Designing an antibody Fv against a Helitron helicase-like domain-containing protein

The target is a Helitron helicase-like domain-containing protein from an unclassified Symploca.

Target sequence: MDFSTNYSAFIVTLTYLEGGLSLEEKVSLRSVPRPGDLITCLVSNFVKHFEVRCVEHFAKFNNYTERSEAGGLHIHAALISAQQRQEKLRLI

Starting Fv, with VH and VL each numbered sequentially: VH: QVQLVQSGAEVKKPGASVKVSCKASGYTYDVYSVNWVRQAPGQGLEWMGLIVMGYGVTNYAQKLQGRVTMTTDTSTSTAYMELRSLRSDDTAVYYCARLDPETERDYWGQGTLVTVSS VL: DIQMTQSPSSLSASVGDRVTITCKASQNVRRYLGWYQQKPGKAPKRLIYSISNLVSGVPSRFSGSGSGTEFTLTISNLQPEDFATYYCQQTLNNIATFGQGTKLEIK

Co-folded model of the target and the binder:
Amino acid sequence: MDFSTNYSAFIVTLTYLEGGLSLEEKVSLRSVPRPGDLITCLVSNFVKHFEVRCVEHFAKFNNYTERSEAGGLHIHAALISAQQRQEKLRLI
Amino acid sequence: QVQLVQSGAEVKKPGASVKVSCKASGYTYDVYSVNWVRQAPGQGLEWMGLIVMGYGVTNYAQKLQGRVTMTTDTSTSTAYMELRSLRSDDTAVYYCARLDPETERDYWGQGTLVTVSS
Amino acid sequence: DIQMTQSPSSLSASVGDRVTITCKASQNVRRYLGWYQQKPGKAPKRLIYSISNLVSGVPSRFSGSGSGTEFTLTISNLQPEDFATYYCQQTLNNIATFGQGTKLEIK
Repeated sequence: MDFSTNYSAFIVTLTYLEGGLSLEEKVSLRSVPRPGDLITCLVSNFVKHFEVRCVEHFAKFNNYTERSEAGGLHIHAALISAQQRQEKLRLI
Repeated sequence: QVQLVQSGAEVKKPGASVKVSCKASGYTYDVYSVNWVRQAPGQGLEWMGLIVMGYGVTNYAQKLQGRVTMTTDTSTSTAYMELRSLRSDDTAVYYCARLDPETERDYWGQGTLVTVSS
Repeated sequence: DIQMTQSPSSLSASVGDRVTITCKASQNVRRYLGWYQQKPGKAPKRLIYSISNLVSGVPSRFSGSGSGTEFTLTISNLQPEDFATYYCQQTLNNIATFGQGTKLEIK
């Protein structure tokens, strides 16, 4: 399928802590997640799992054109283990 | 314990295709990446691509784009790598590797020798 | 396509020595750089991820450093089990490239 004209995904910044460091990954999601949602993605060829803690919006409105502009979207999440993911999904 | 068992050695002619299987046993988790790495005799490691078990998401090395297809069968915990239009320089040992997201260490299959000769 | 160039291609050293292996990337790979060890007839094993983080169980005589495009694996107090071939690997954007390898031989 040609996705160039029907693209509906959002590129957002996923921010999390690992080993005491604040790390970021760019991810593409089909919708803005809510606190408690789970995200799975590849980080450095590893599958990693996250639980969304909060979603931070940078609001931007162009009063001259009266249009919303992309200001920014940051997903703050906790890195969770594969076991924690399975427990939250009630797979175990 | 987690084990990756690959299909047996193959001998192919140029222009043919090969499909190598990689079966995981010793239960762990339903979503993980499986990487494919090959090594020609006496040569270094070459990453071919990855597939995510559970979601089927793939990334391929640019050199192999168009010639490689990776698939999975989640019911049997098996990943597959198919390489088409084989050439003599595709002769190599093909490895699958599963990455552990908690420790960032990996588990490797025993390797599958694919020999391409005319 | 990001290329990784290792140097040297081979080196000889004695037990107890300190050695360094360098890896240069064709573009900035950020923190997405790891190191692997491979012994003859065996599958590789990962030693280091994210430039300097040791995989669990890897001895502390292994260390990694660098940033951007240039990275170094250092092995201090070489032990007999350290004689192997070493590969760097970048994983930016979840597409990997290995360096060509460095064979570390006993002198």

All structures and outcomes here are computed predictions, untested by experiment.

Is the variant with VL p.Arg31Gly and p.Thr91Gln predicted to bind worse than the template, the best design so far and initially the starting Fv? Result: Yes, worse, so the template stays. In CDR-L1, Arg31 lies against target Leu23 and forms a salt bridge with target Glu25, and glycine does neither. In CDR-L3, Thr91 touches target Ser44 and Asn45 and hydrogen-bonds to Ser44, whereas glutamine only touches Ser44. VL Ile95 gains a backbone hydrogen bond to Asn45. This variant cannot separate the two mutations' effects.

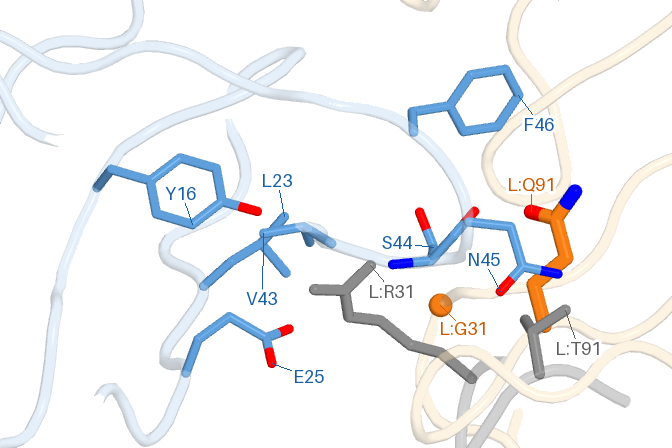
VL p.Thr91Gln and p.Arg31Gly near target Leu23, Glu25, Ser44 and Asn45, with old side chains gray, new ones orange and target residues blue. Throughout, dashed lines are the polar contacts of just the one model drawn; a bond that most other predictions lack is treated as absent in the text.

How do VH p.Ser33Ile and p.Leu99Ile together affect predicted binding? Result: The variant probably underperforms the template by far. Ser33 in CDR-H1 hydrogen-bonds to the backbone of target Asn45, and Leu99 in CDR-H3 rests against target Asn45 and Phe46. The variant cannot be placed reliably, but the lost hydroxyl, the altered branching at 99, or both could be responsible.

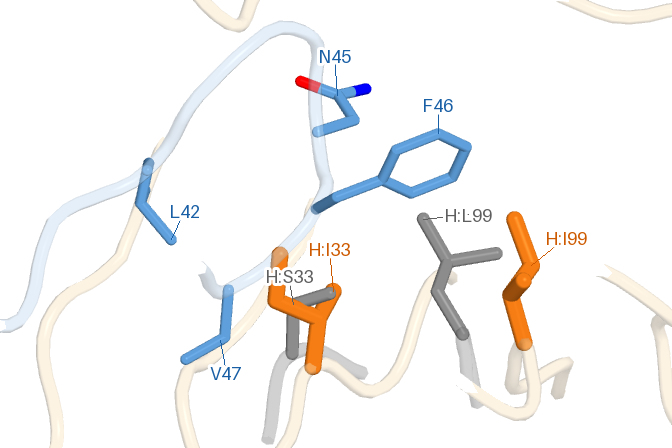
VH p.Ser33Ile and p.Leu99Ile with target Leu42, Asn45, Phe46 and Val47.

Do VL p.Arg31Gln and p.Thr91Leu give a stronger binder, a weaker binder or no change? Result: A weaker binder, as predicted. Glutamine lacks the charge that pairs with target Glu25, and leucine lacks the hydroxyl that suits target Ser44. The modelled binding position is too uncertain to show new contacts.

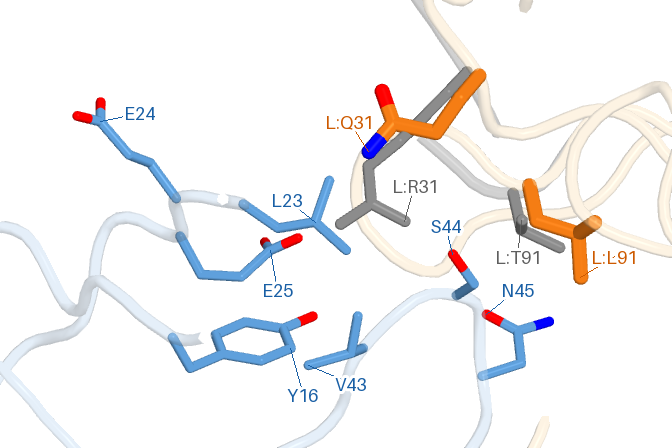
VL p.Thr91Leu and p.Arg31Gln near target Leu23, Glu25, Ser44 and Asn45.

Is VH p.Glu104Gly expected to enhance or reduce affinity? Result: Neither, and the template is kept. This CDR-H3 glutamate only grazes target Phe46. Glycine makes no lasting contact, while VH Pro101 settles against Phe46. The glutamate apparently contributes little.

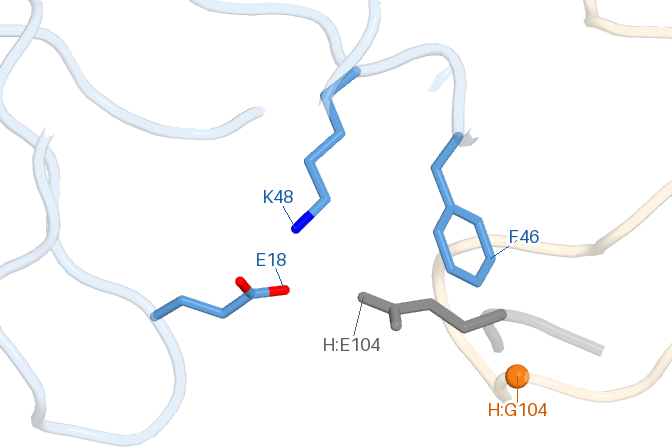
VH p.Glu104Gly with target Glu18, Phe46 and Lys48.

Does VH p.Leu50Met compromise recognition of the target? Result: Yes, predicted recognition suffers. Leu50 in CDR-H2 fits against target Leu42 and Asn45, and the methionine variant has no dependable placement. Both side chains are hydrophobic, so leucine's compact, branched shape may be what matters.

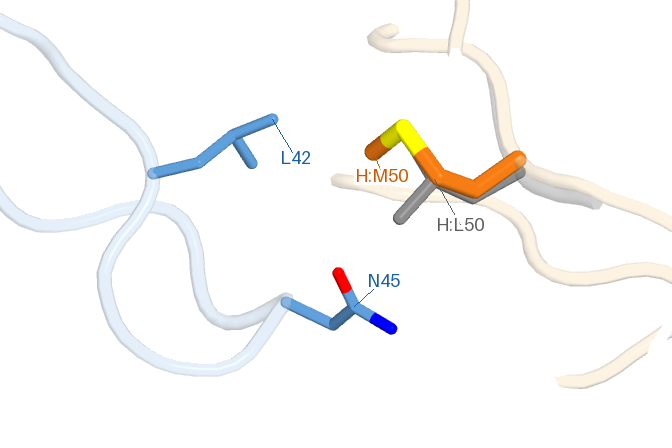
VH p.Leu50Met with target Leu42 and Asn45.

Were the binder to carry VH p.Leu50Phe, how would it fare? Result: Likely far worse than the template. Again the model cannot settle on a placement. A rigid aromatic ring may fit poorly in the space leucine occupies beside target Leu42 and Asn45.

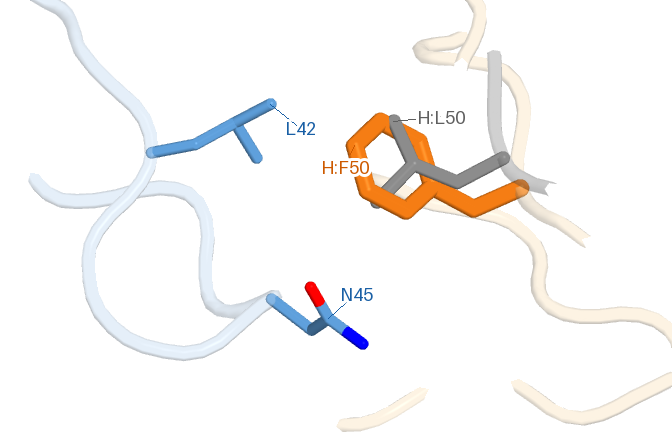
VH p.Leu50Phe with target Leu42 and Asn45.

Is the variant with VH p.Tyr27Thr and p.Val52Tyr predicted to bind worse than the template? Result: Yes, far worse. Tyr27 in CDR-H1 has no persistent target contact, while Val52 in CDR-H2 nestles against target Leu42 and Val47. Crowding by the larger tyrosine at 52 is plausible, but the variant's placement is uncertain and neither mutation is isolated.

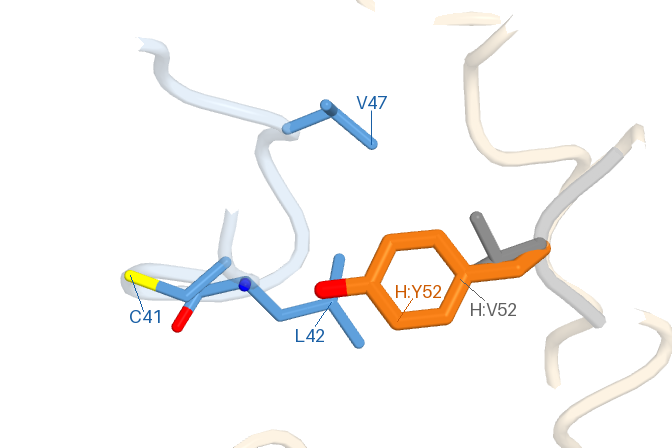
VH p.Val52Tyr with target Cys41, Leu42 and Val47.

How does VH p.Tyr29Ile affect predicted binding? Result: It probably matches the template, which stays. Tyr29 in CDR-H1 lies along target Ala82, Gln83 and Gln86, in a helical region. Isoleucine reaches only Ala82, and VH Pro101 picks up target Phe46. The ring's wider contact seems dispensable.

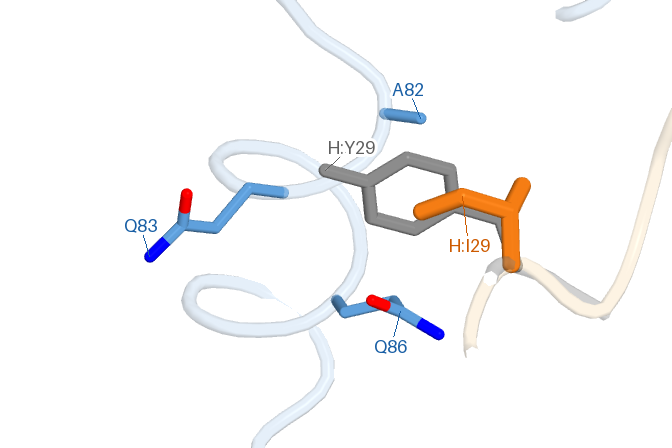
VH p.Tyr29Ile with target Ala82, Gln83 and Gln86.

Does VH p.Tyr32Leu give a stronger binder, a weaker binder or no change? Result: No change is predicted, and the mutation is not kept. Both side chains at this CDR-H1 position merely brush target Val47, so little is probably at stake. VH Tyr29 also loses touch with target Gln83, without evident cost.

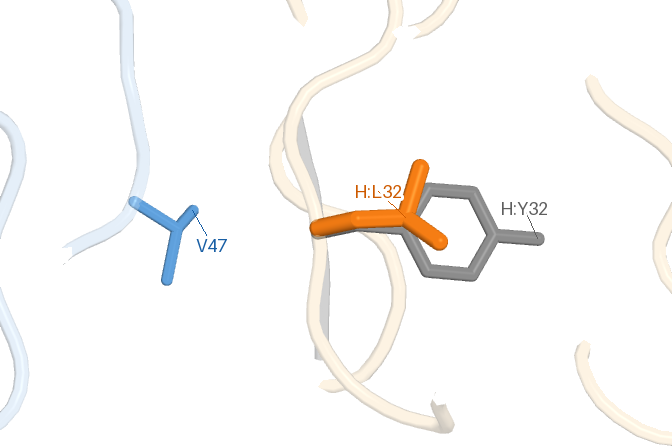
VH p.Tyr32Leu with target Val47.

Are VH p.Tyr32Phe and VL p.Arg31Gly together expected to enhance or reduce affinity? Result: Neither, so the template stands. Phenylalanine skims target Val47 as tyrosine does. Glycine gives up target Leu23 and the Glu25 salt bridge, and VH Ser33 loses its hydrogen bond to target Asn45. Unless the VH mutation compensates, Arg31 matters less than its contacts suggest, which shifts suspicion for the earlier VL results to position 91.

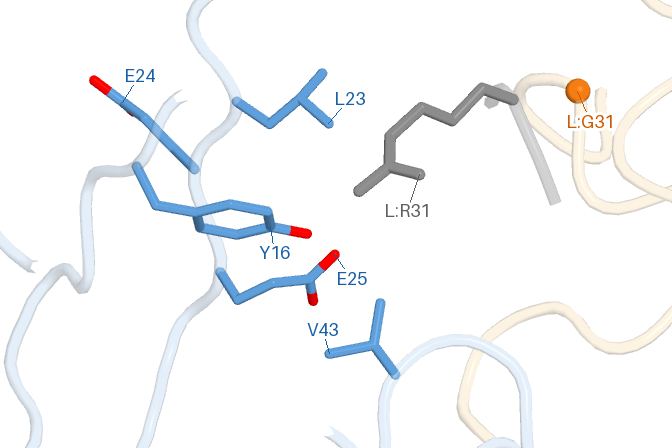
VL p.Arg31Gly near target Leu23, Glu24 and Glu25.

Does VL p.Thr91Leu alone compromise recognition? Result: Yes, recognition is predicted to weaken. The variant has no trustworthy placement, even with VL Arg31 intact. Threonine's small size and its hydrogen bond to target Ser44 probably suit this polar loop, an inference that also fits the glutamine variant.

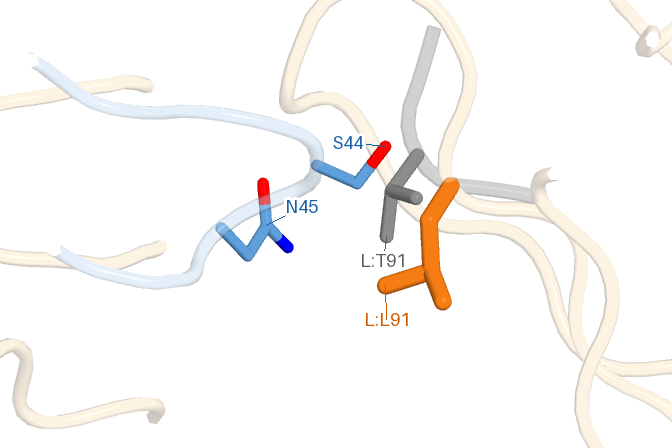
VL p.Thr91Leu with target Ser44 and Asn45.

Were the binder to carry VH p.Tyr29Phe, how would it fare? Result: Likely on par with the template, which is retained. Without the hydroxyl, the ring keeps target Ala82 and Gln83 but loses Gln86, while VH Pro101 meets target Phe46. As with isoleucine, the position appears tolerant.

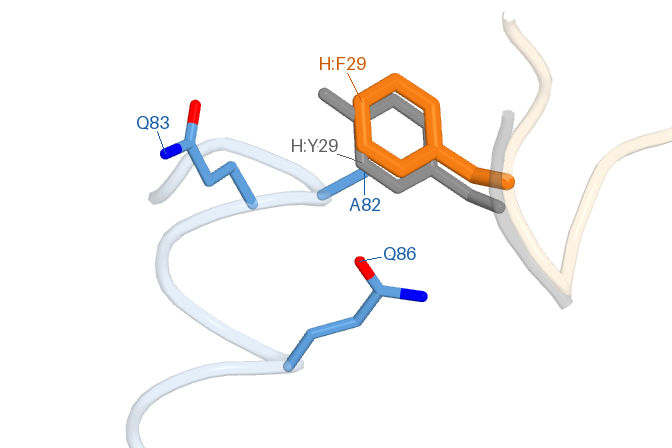
VH p.Tyr29Phe with target Ala82, Gln83 and Gln86.

Is the VH p.Tyr27Met variant predicted to bind worse than the template? Result: No, they are comparable, and the template stays. Neither residue holds a contact with the target. That tolerance points toward position 52 in the earlier pair, though threonine at 27 remains untested alone.

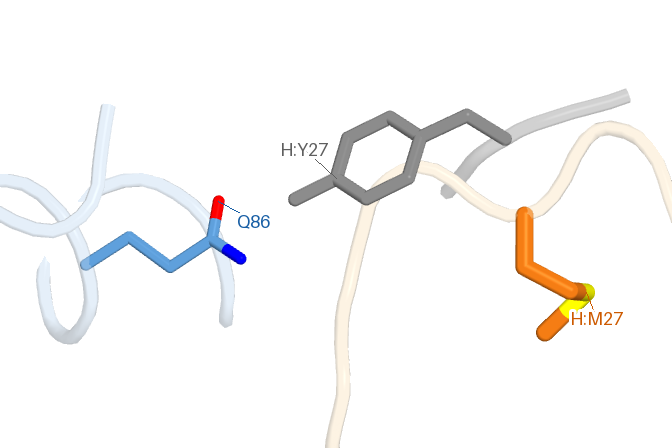
VH p.Tyr27Met with target Gln86.

How does VH p.Glu104Tyr affect predicted binding? Result: It probably outperforms the template, and it becomes the new one. Where glutamate only grazes target Phe46, tyrosine rests against Phe46 and Glu18 and hydrogen-bonds to target Glu18 and Lys48. VH Pro101 gains contact with Phe46 and Lys48, and VH Asp30 gains a hydrogen bond to target Gln86. Since glycine here changes little, the benefit probably comes from adding a ring and hydroxyl, more than from removing a charge.

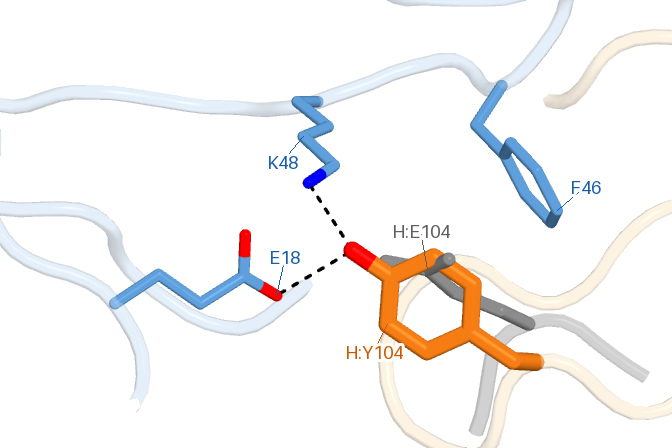
VH p.Glu104Tyr with target Glu18, Phe46 and Lys48.

Do VH p.Tyr29Phe and p.Pro101Ala give a stronger binder, a weaker binder or no change? Result: A stronger binder is predicted, and both mutations join Tyr104 in the template. Phe29 withdraws from target Ala82 and Gln83 and only just reaches Gln86. In CDR-H3, Ala101 keeps proline's contacts with target Phe46 and Lys48 but loses Val47, which VH Val31 now touches. These contacts do not explain the gain. Replacing proline may let the loop relax, and p.Tyr29Phe was neutral on the earlier template, but p.Pro101Ala is untested alone.

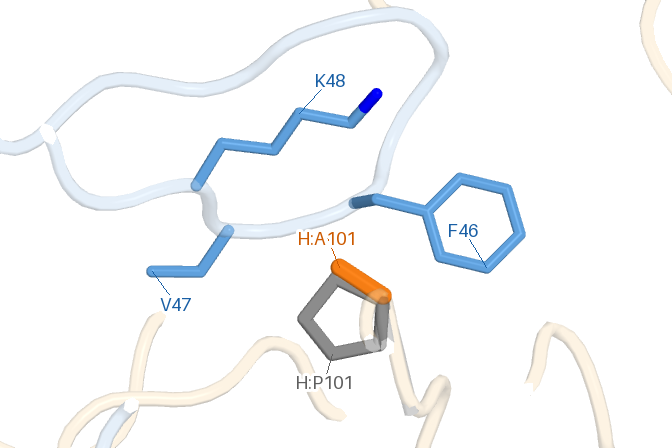
VH p.Pro101Ala with target Phe46, Val47 and Lys48.

Are VH p.Leu50Phe and p.Tyr104Ser together expected to enhance or reduce affinity? Result: They are expected to reduce it greatly, and neither is kept. Phe50 touches target Leu42 and Asn45, where this template's leucine touches only Asn45, but Ser104 gives up all of tyrosine's contacts. Hydrogen bonds from VH Asn35 to target Asn45 and from VL Arg30 to the target Glu24 backbone also vanish, as does VH Ala101's contact with target Lys48. Earlier variants suggest that both mutations contribute.

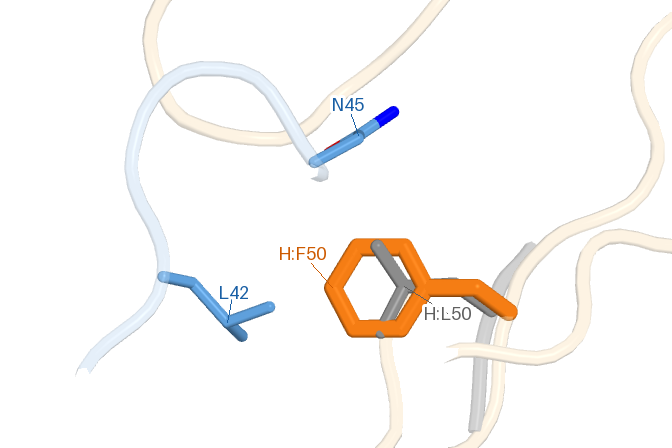
VH p.Leu50Phe with target Leu42 and Asn45.

The best design overall carries VH p.Tyr29Phe, p.Pro101Ala and p.Glu104Tyr. It is predicted to bind far better than the starting Fv, with moderate confidence in the modelled interface.

Final sequence: VH: QVQLVQSGAEVKKPGASVKVSCKASGYTFDVYSVNWVRQAPGQGLEWMGLIVMGYGVTNYAQKLQGRVTMTTDTSTSTAYMELRSLRSDDTAVYYCARLDAETYRDYWGQGTLVTVSS VL: DIQMTQSPSSLSASVGDRVTITCKASQNVRRYLGWYQQKPGKAPKRLIYSISNLVSGVPSRFSGSGSGTEFTLTISNLQPEDFATYYCQQTLNNIATFGQGTKLEIK

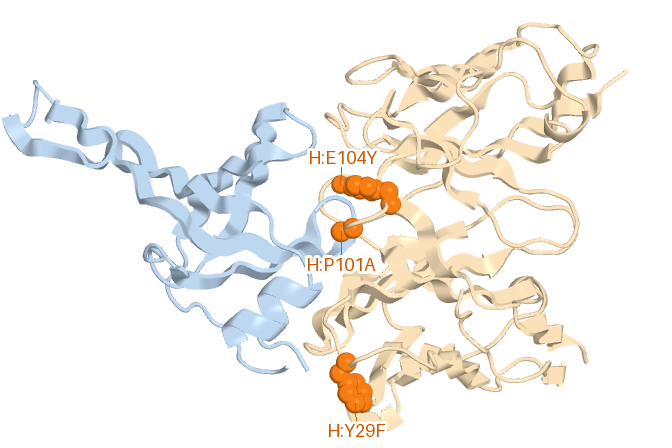
The final complex, with the target pale blue, the binder pale orange and side chains that differ from the start as orange spheres.

The predictions favor a binder centered on the target's Ser44–Asn45 loop and the strand residues beside it. Small polar side chains meet the loop: VL Thr91 hydrogen-bonds to Ser44, VH Ser33 and Asn35 to Asn45, and VL Asn94 to the backbone of Leu42, Ser44 and Asn45. Compact aliphatic residues surround them, with VH Leu50 against Asn45, Val52 against Leu42 and Val47, and Leu99 against Asn45 and Phe46. Among these, only VL 91 and VH 50 are tested singly.

The clearest predicted gain comes from tyrosine at VH 104, whose ring and hydroxyl suit target Phe46, Glu18 and Lys48. Alanine at VH 101 is favored in combination with Phe29. VH 27, 29 and 32, and probably VL 31, leave more freedom. The predictions argue against leucine at VL 91 and methionine or phenylalanine at VH 50 and, on the evidence of paired mutations, against glutamine at VL 91, tyrosine at VH 52, isoleucines at VH 33 and 99 together, and serine in place of VH Tyr104.